# Side-chain changes in a minibinder against a DUF1896 protein

The binding site on this DUF1896 family protein from Bacteroidales poses a problem of mixed chemistry. Nonpolar side chains lie close to histidines and charged groups, so a binder has to cover greasy surface while leaving polar atoms with either water or a partner. Every structure and every shift in binding described here comes from computation, not measurement.

Target sequence: METPKKYGEPDFYIGYLREHLKEHHFDKENTQKFIENRVDDALDTYTGEFASGRPPYICHELAMRTLLEKLYVSRFDIIYHIIEEDCWLRLDPSVWEVTAVHFASDREINAILDKYGADGGFLEKEAYPAMRLELLGILNEKLDGYEL

Starting binder, 86 residues: DKAFDLLLALMRDFLKQNPGPDEVESFMEKMVDVIFEHVKDGDPDEVVEKLRERFDAKFGDDPELREQAEKMLDALKEKLKEEAAR

This is the structural model for those sequences.
């Protein structure tokens, strides 16, 4: 059950961020220390914009942008999308999530993601096709090795 | 059965990379999801024992990997029991 949203309320931002990090598998960021620091930053945004005269709903929207900076597209999300779009004939849908979770922690796959600057924000449209092809190549190689 | 063969292959590769605690938790939660989708009324002890036997048969004899796999399978059994009891 979700309680009514409360603009500027610390408990709302803590709960929202914690669930968001889990849902998108930002596993390294899903720690108490990271959550506390990011919520503090979001609350600073809220109070600063409120003091500048902005209405509460704008303050909340800006606080949410601070809260979720570079947490929009996870490496899990990128890999899951590639599996869904390009590997669906090879893999039963029941295993797409577990496969994407594993591949998101794989060293070779992360080296490709590092090369293209996948840091949780949106990727440049021009770079995505090249990254997708490199990722798909190594995903297929690993799946071939599993005899799939 | 192909889903379980994939899970075992993923588990081996995952363990070889010496994953951190948060990565292990996320991987295990998704393993539980796959298992329940394919064996809804299964006994957790029986399912995990079958997975252990197949893991040992396929990926055999690395003592460090085997020790890590035993720990993960024990934890997996506990998660399956918790989910079945909800």
């Amino acid at each position: 059950m979700e309680t009514p949203k409360k603009y500027g309320e610390p408990d709302f931002y803590i709960g929202y961020l914690r669930e968001h990090l889990k849902e998108h598998h930002f596993d390294k960021e899903n720690t108490q220390k990271f959550i506390e620091n990011r919520v503090d930053d979001a609350l600073d945004t809220y109070t600063g914009e409120f003091a500048s005269g902005r209405p509460p709903y704008i303050c909340h929207e800006l606080a949410m942008r601070t809260l979720l900076e570079k947490l929009y597209v996870s490496r899990f999300d990128i890999i899951y999308h590639i599996i869904e779009e390009d590997c669906w004939l090879r893999l039963d849908p029941s295993v797409w999530e577990v496969t994407a979770v594993h591949f998101a922690s794989d060293r070779e796959i992360n080296a490709i993601l590092d090369k293209y600057g996948a840091d949780g924000g949106f990727l440049e449209k021009e770079a995505y096709p090249a990254m997708r092809l490199e990722l798909l190549g190594i995903l297929n190689e690993k799946l071939d090795g599993y005899e799939l | 059965d192909k889903a379980f063969d994939l899970l075992l292959a993923l588990m081996r590769d995952f363990l070889k990379q010496n994953p951190g605690p948060d990565e292990v938790e996320s991987f295990m939660e998704k393993m539980v999801d796959v298992i329940f989708e394919h064996v809804k009324d299964g006994d957790p002890d029986e399912v995990v024992e079958k997975l252990r036997e197949r893991f040992d048969a396929k990926f055999g004899d690395d003592p460090e990997l085997r020790e890590q796999a035993e720990k993960m399978l024990d934890a997996l059994k506990e998660k399956l029991k918790e989910e079945a009891a909800r």

The binder initially sets helices 1 and 2 against the target helix bearing V98 and H102, and also reaches target D27, D106, R107 and Y146. Below, residues belong to the binder unless marked as the target's. Each mutant is made from and compared with the baseline, meaning the best design so far.

## 1. L7E

The binder with L7E is a weaker predicted hit than the starting design. L7, on helix 1, rests against target V98, whereas glutamate only grazes it, and L10 loses its contact with that valine too. A carboxylate is probably a poor cover for this nonpolar surface. L7 stays.

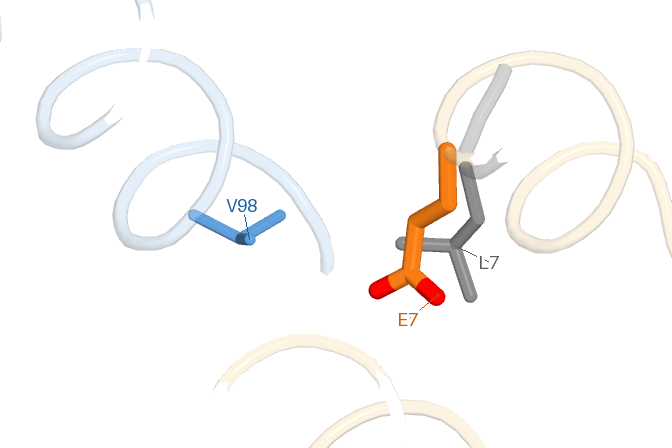
L7E beside target V98, with the old side chain gray, the new one orange and target residues blue. The close-ups each come from a single predicted structure, whose polar contacts are dashed; the description keeps to bonds found in a majority of the models.

## 2. E29F

With E29F, the binder is predicted to hold the target about as firmly. E29, on helix 2, only brushes target K22, and phenylalanine finds no lasting partner, so the added ring appears to have nothing to cover. F14 and Q17 lose contacts with target H102 and D106, respectively, at no evident cost. The change is not kept.

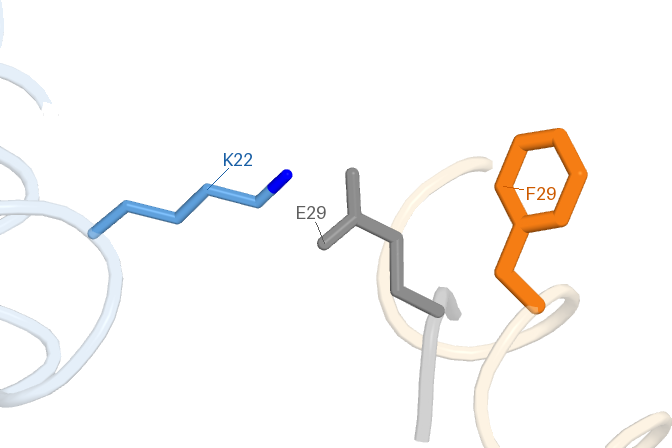
E29F shown with target K22.

## 3. D13L+F27H

In the D13L+F27H mutant, predicted recognition of the target is far poorer. In the baseline, D13 on helix 1 hydrogen-bonds to target Y146, and F27 on helix 2 lies against target V98 and H102. The mutant cannot be placed reliably, so its contacts are unknown. Leucine cannot make that hydrogen bond and histidine is more polar than phenylalanine, so either or both could be responsible. Neither is kept.

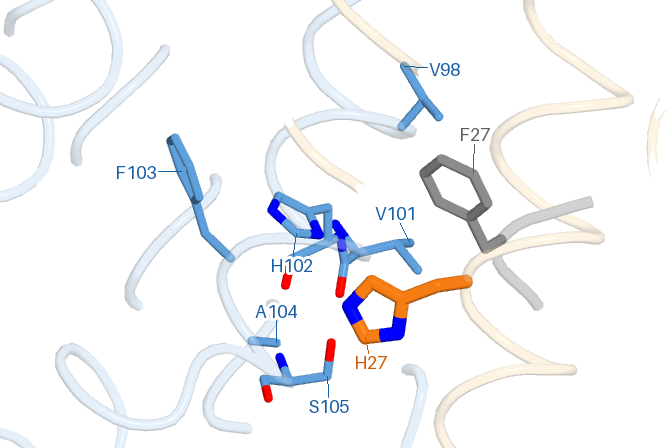
F27H laid onto the earlier design's pose, with target residues including V98, V101 and H102.

## 4. D22Y

Relative to the baseline, D22Y is predicted to bind better. On helix 2, D22 makes only glancing contact with target D27 and T31, while tyrosine settles against both. The gain plausibly comes from adding a broad ring and removing a negative charge near a target carboxylate. Although Q17 loses its backbone hydrogen bond to target R107, this mutant becomes the baseline.

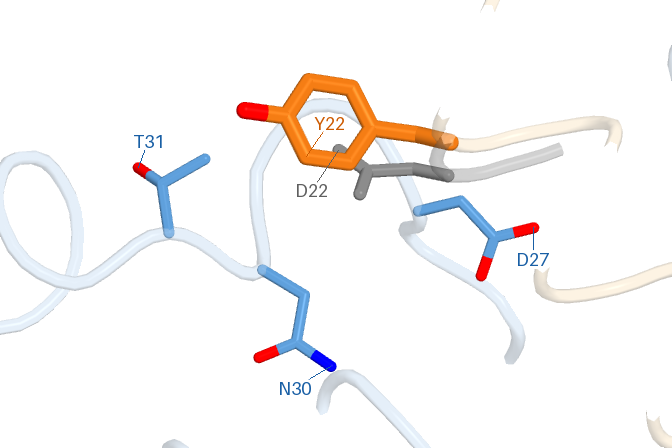
D22Y with target D27, N30 and T31.

## 5. F14L

F14L raises predicted affinity above the baseline. F14, on helix 1, presses against target H102, whereas leucine only skims target H102 and S105. Elsewhere, Q17 regains its backbone hydrogen bond to target R107, and Y22 bonds to the side chain and backbone of target D27. Y22 also leaves target T31, and S26 loses its bond to target D27. The benefit may be indirect, with removal of the ring letting neighbors settle differently. The baseline now carries F14L+D22Y.

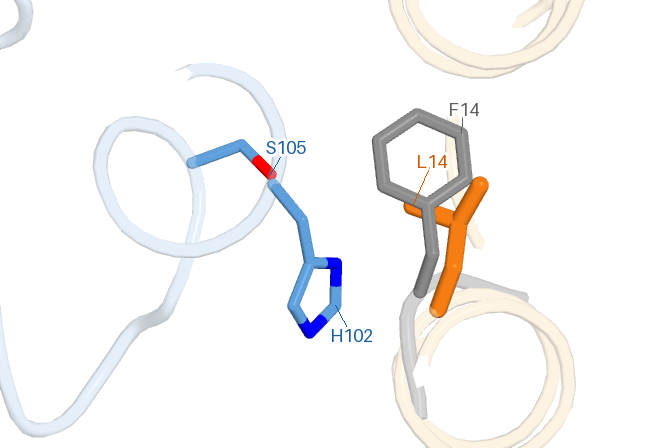
F14L beside target H102 and S105.

## 6. M31Q

The binder with M31Q is a far weaker predicted hit. Both side chains at this helix 2 position hardly reach target V98. Y22 loses a hydrogen bond to target D27 and E23 leaves target S105, while D13 gains contact with target H102. These shifts do not explain so large a drop; a polar amide might disturb the binder's own packing. M31 stays.

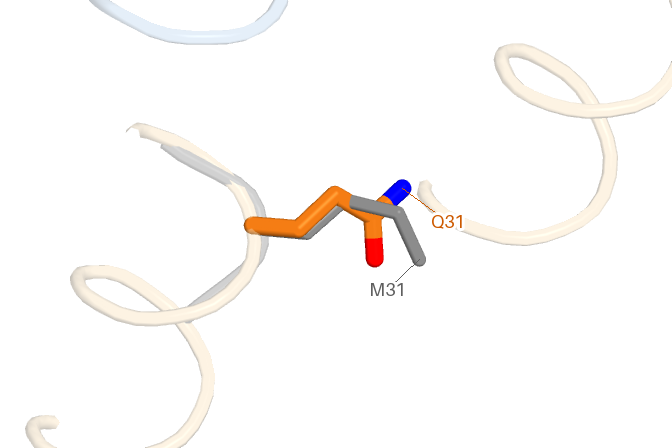
M31Q, with no target residue near enough to be drawn.

## 7. Y22P

With Y22P, the binder is expected to hold the target less firmly. Proline still meets target D27 but cannot supply tyrosine's hydrogen bonds, and L10 comes away from target V98. New polar contacts, including a salt bridge from E23 to target K28, apparently do not make up for losing the large aromatic side chain. The baseline stands.

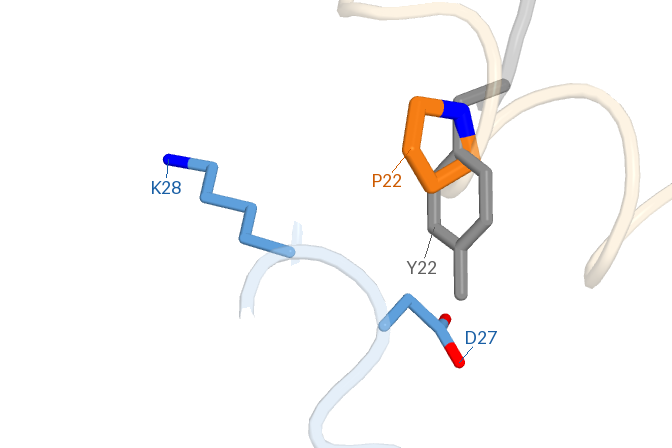
Y22P next to target D27 and K28.

## 8. L10V

In the L10V mutant, computed recognition is poorer. From helix 1, L10 spans target V98, T99, H102 and Y146, of which valine retains only H102. Q17 and Y22 also lose hydrogen bonds. The shorter, beta-branched side chain probably lacks the reach to fill this space, and it is not kept.

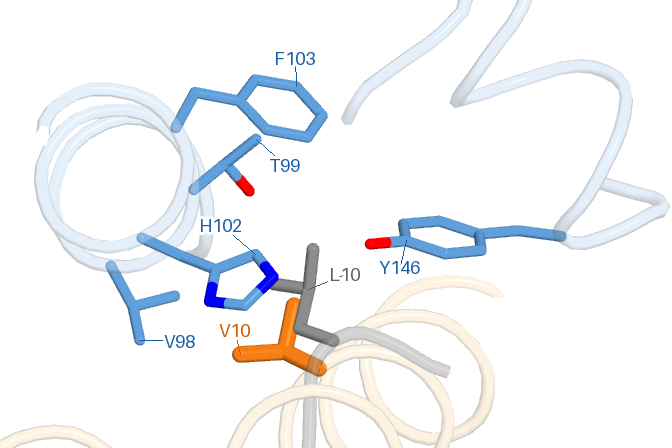
L10V among target V98, T99, H102, F103 and Y146.

## 9. Q17N

Compared with the baseline, Q17N is predicted to bind worse. Q17, on helix 1, hydrogen-bonds to target D106 and R107, while asparagine makes no persistent contact. Y22 also loses its bond to the backbone of target D27. Asparagine has the same amide on a chain one carbon shorter, which suggests that reach matters here. Q17 stays.

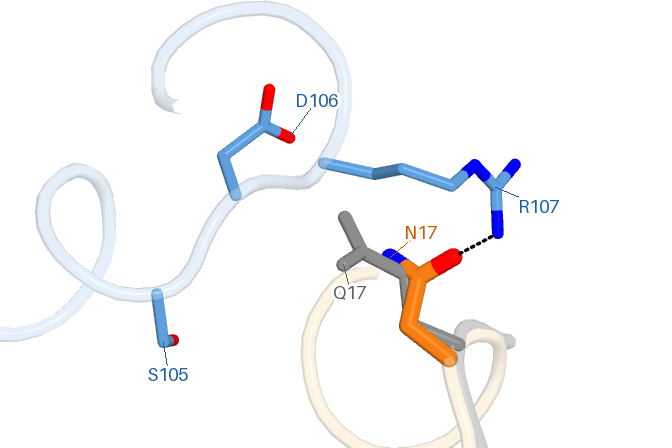
Q17N with target S105, D106 and R107.

## 10. Q17N+M72L

Q17N+M72L lowers computed affinity. The same contacts disappear as with Q17N alone, and position 72, on helix 4, has no regular contact with the target as either methionine or leucine. The loss therefore probably comes from Q17N, with no sign of rescue by M72L. Both changes are dropped.

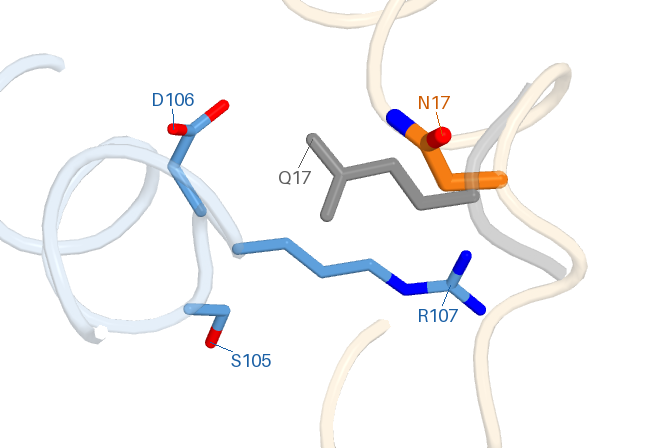
Q17N in the double mutant, with target S105, D106 and R107.

## 11. K2R

The binder with K2R is a predicted hit comparable to the baseline. At the start of helix 1, lysine and arginine alike just brush target L148. S26 replaces Y22 as a hydrogen-bond partner for the side chain of target D27. Keeping the same charge at so peripheral a position seems to matter little, and the baseline is unchanged.

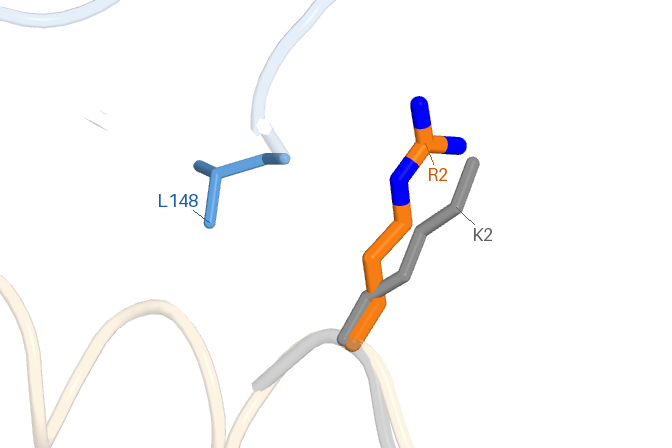
K2R near target L148.

## 12. L14E

With L14E, the modelled binder holds the target about as firmly. Glutamate turns leucine's faint contact with target H102 into a hydrogen bond, and S26 gains bonds to target H25 and D27. However, Q17 loses its bond to target D106, and Y22 its bonds to target D27. The gains and losses may cancel. Position 14 tolerates a charge, but L14 stays.

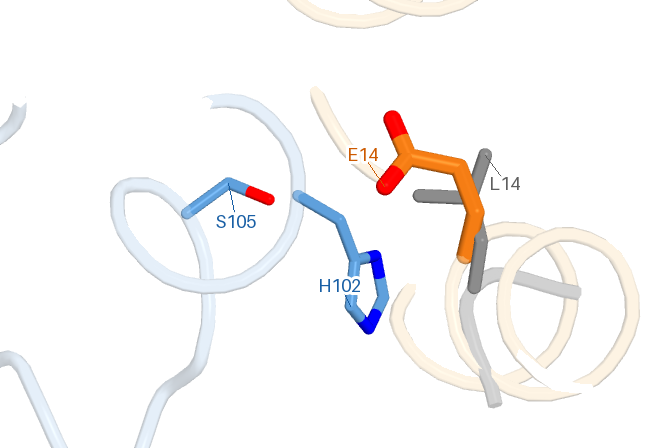
L14E beside target H102 and S105.

## 13. L6V

In the L6V mutant, predicted recognition is intact. Both side chains at this helix 1 position lie against target V95 and L148, and valine trades target Y146 for target L91. This nonpolar patch seems to accept a smaller hydrophobic residue because another partner is within reach. The change is not carried forward.

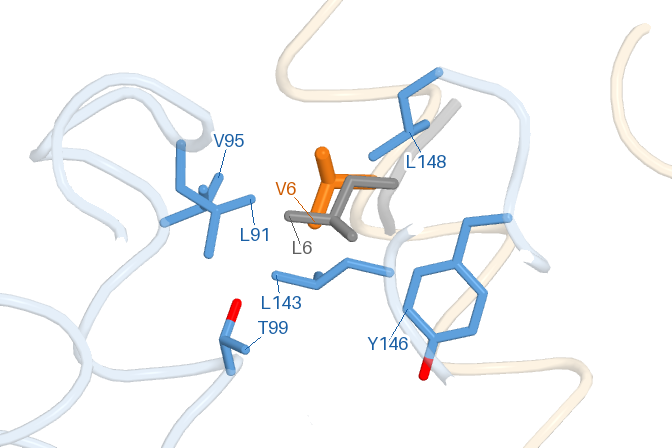
L6V with target residues including L91, V95, Y146 and L148.

## 14. Q17W

Relative to the baseline, Q17W is expected to bind worse. Tryptophan lies across target H102, S105 and D106 but gives up glutamine's hydrogen bonds to target D106 and R107. D13 gains a bond to target H102 and E23 a salt bridge to target K28, while L10 leaves target T99. Bulk appears to be a poor substitute for a well-placed amide, so Q17 stays.

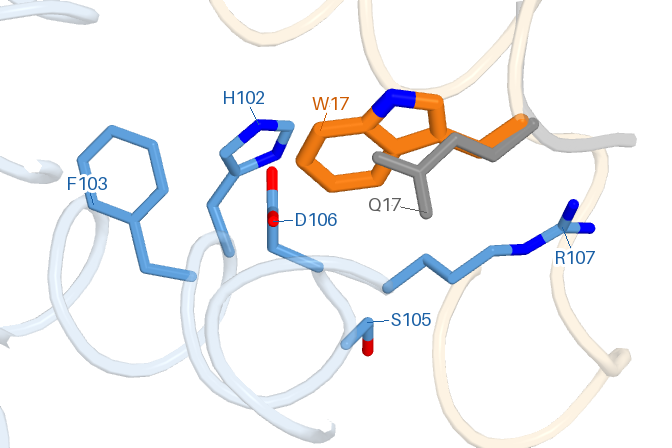
Q17W with target residues including H102, S105, D106 and R107.

## 15. Q17L+V34M

Q17L+V34M sharply lowers predicted affinity. In the baseline, Q17 bonds to target D106 and R107, and V34 on helix 2 sits against target V98. No trustworthy bound arrangement emerges for the mutant. Losing the amide fits the other results at position 17, but methionine could also crowd target V98, and the effects cannot be separated. Neither change is kept.

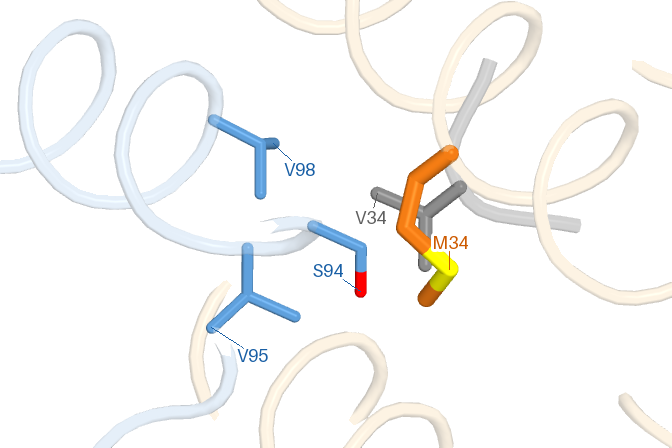
V34M with target S94, V95 and V98.

## 16. L10M+Y22W

The binder with L10M+Y22W is a stronger predicted hit. Like leucine, methionine spans target V98, T99, H102 and Y146. Tryptophan gives up tyrosine's hydrogen bonds but covers target K28 as well as D27. S26 regains its bond to target D27, while Q17 and H38 lose bonds to target R107 and S94, respectively. A flexible methionine, a broader ring or both may improve the fit, as neither is tested alone. Both enter the baseline, alongside L14.

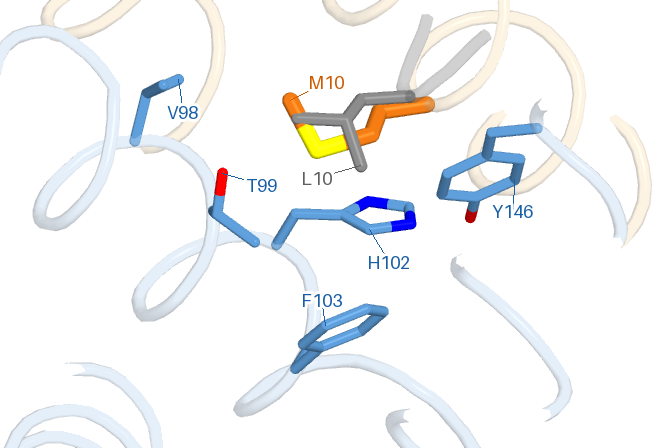
L10M among target V98, T99, H102, F103 and Y146.

## 17. F27D

With F27D, the binder is predicted to hold the target far less firmly. F27 covers target V98 and H102. The aspartate keeps contact with the histidine and even hydrogen-bonds to it, but both it and M10 lose target V98. The new bond probably cannot repay the lost nonpolar packing and the cost of bringing a charge into this patch. F27 stays.

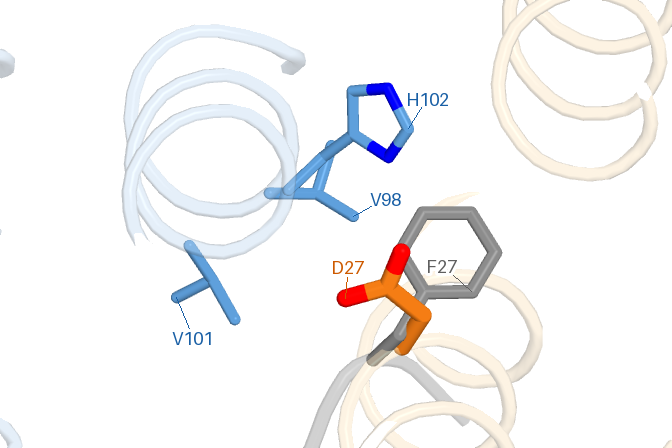
F27D with target V98, V101 and H102.

## 18. E37P

In the E37P mutant, computed recognition is essentially intact. E37, on helix 2, leans on target S94. Proline loses that contact, while V34 gains one with target V95. Although proline often disrupts helices, it appears tolerated here, suggesting that the glutamate contributes little. The baseline stands.

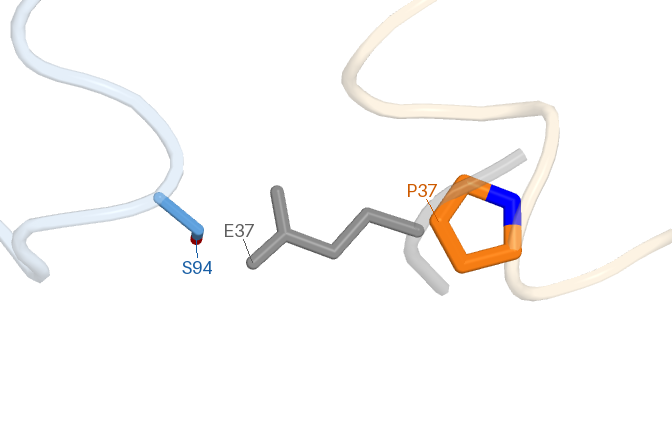
E37P near target S94.

## The final design

The best design is mutant 16, which differs from the start by L10M+F14L+D22W. It is predicted to bind far better than the starting binder, and its interface is modelled with confidence.

Final sequence: DKAFDLLLAMMRDLLKQNPGPWEVESFMEKMVDVIFEHVKDGDPDEVVEKLRERFDAKFGDDPELREQAEKMLDALKEKLKEEAAR

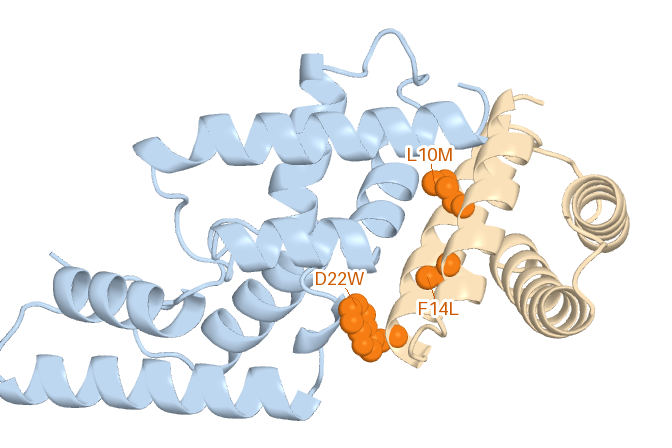
The whole final complex, with the target pale blue, the binder pale orange and side chains that differ from the start as orange spheres.

## What this target wants from a binder

The predictions favor a nonpolar center over target V98 and H102. Leucine at position 7, a long hydrophobic side chain at 10 and phenylalanine at 27 carry this patch, with V34 alongside. Methionine is favored over glutamine at 31, despite scarcely meeting the target.

Around that center, they favor glutamine at 17, which in the final model hydrogen-bonds to the backbone of target S105 and R107, and a large aromatic residue at 22, against target D27. At 14, leucine does better than phenylalanine, and glutamate does about as well as leucine. The final model also pairs D13 with target Y146, E23 with target R107 and K30 with target E97, although no single change tests these. Positions 2, 6, 29 and 37 accept the changes tried without benefit.

The predictions argue against carboxylates at 7 or 27, shorter side chains at 10 or 17, tryptophan at 17 and proline at 22. They favor adding polar contacts only where the nonpolar cover over target V98 is preserved.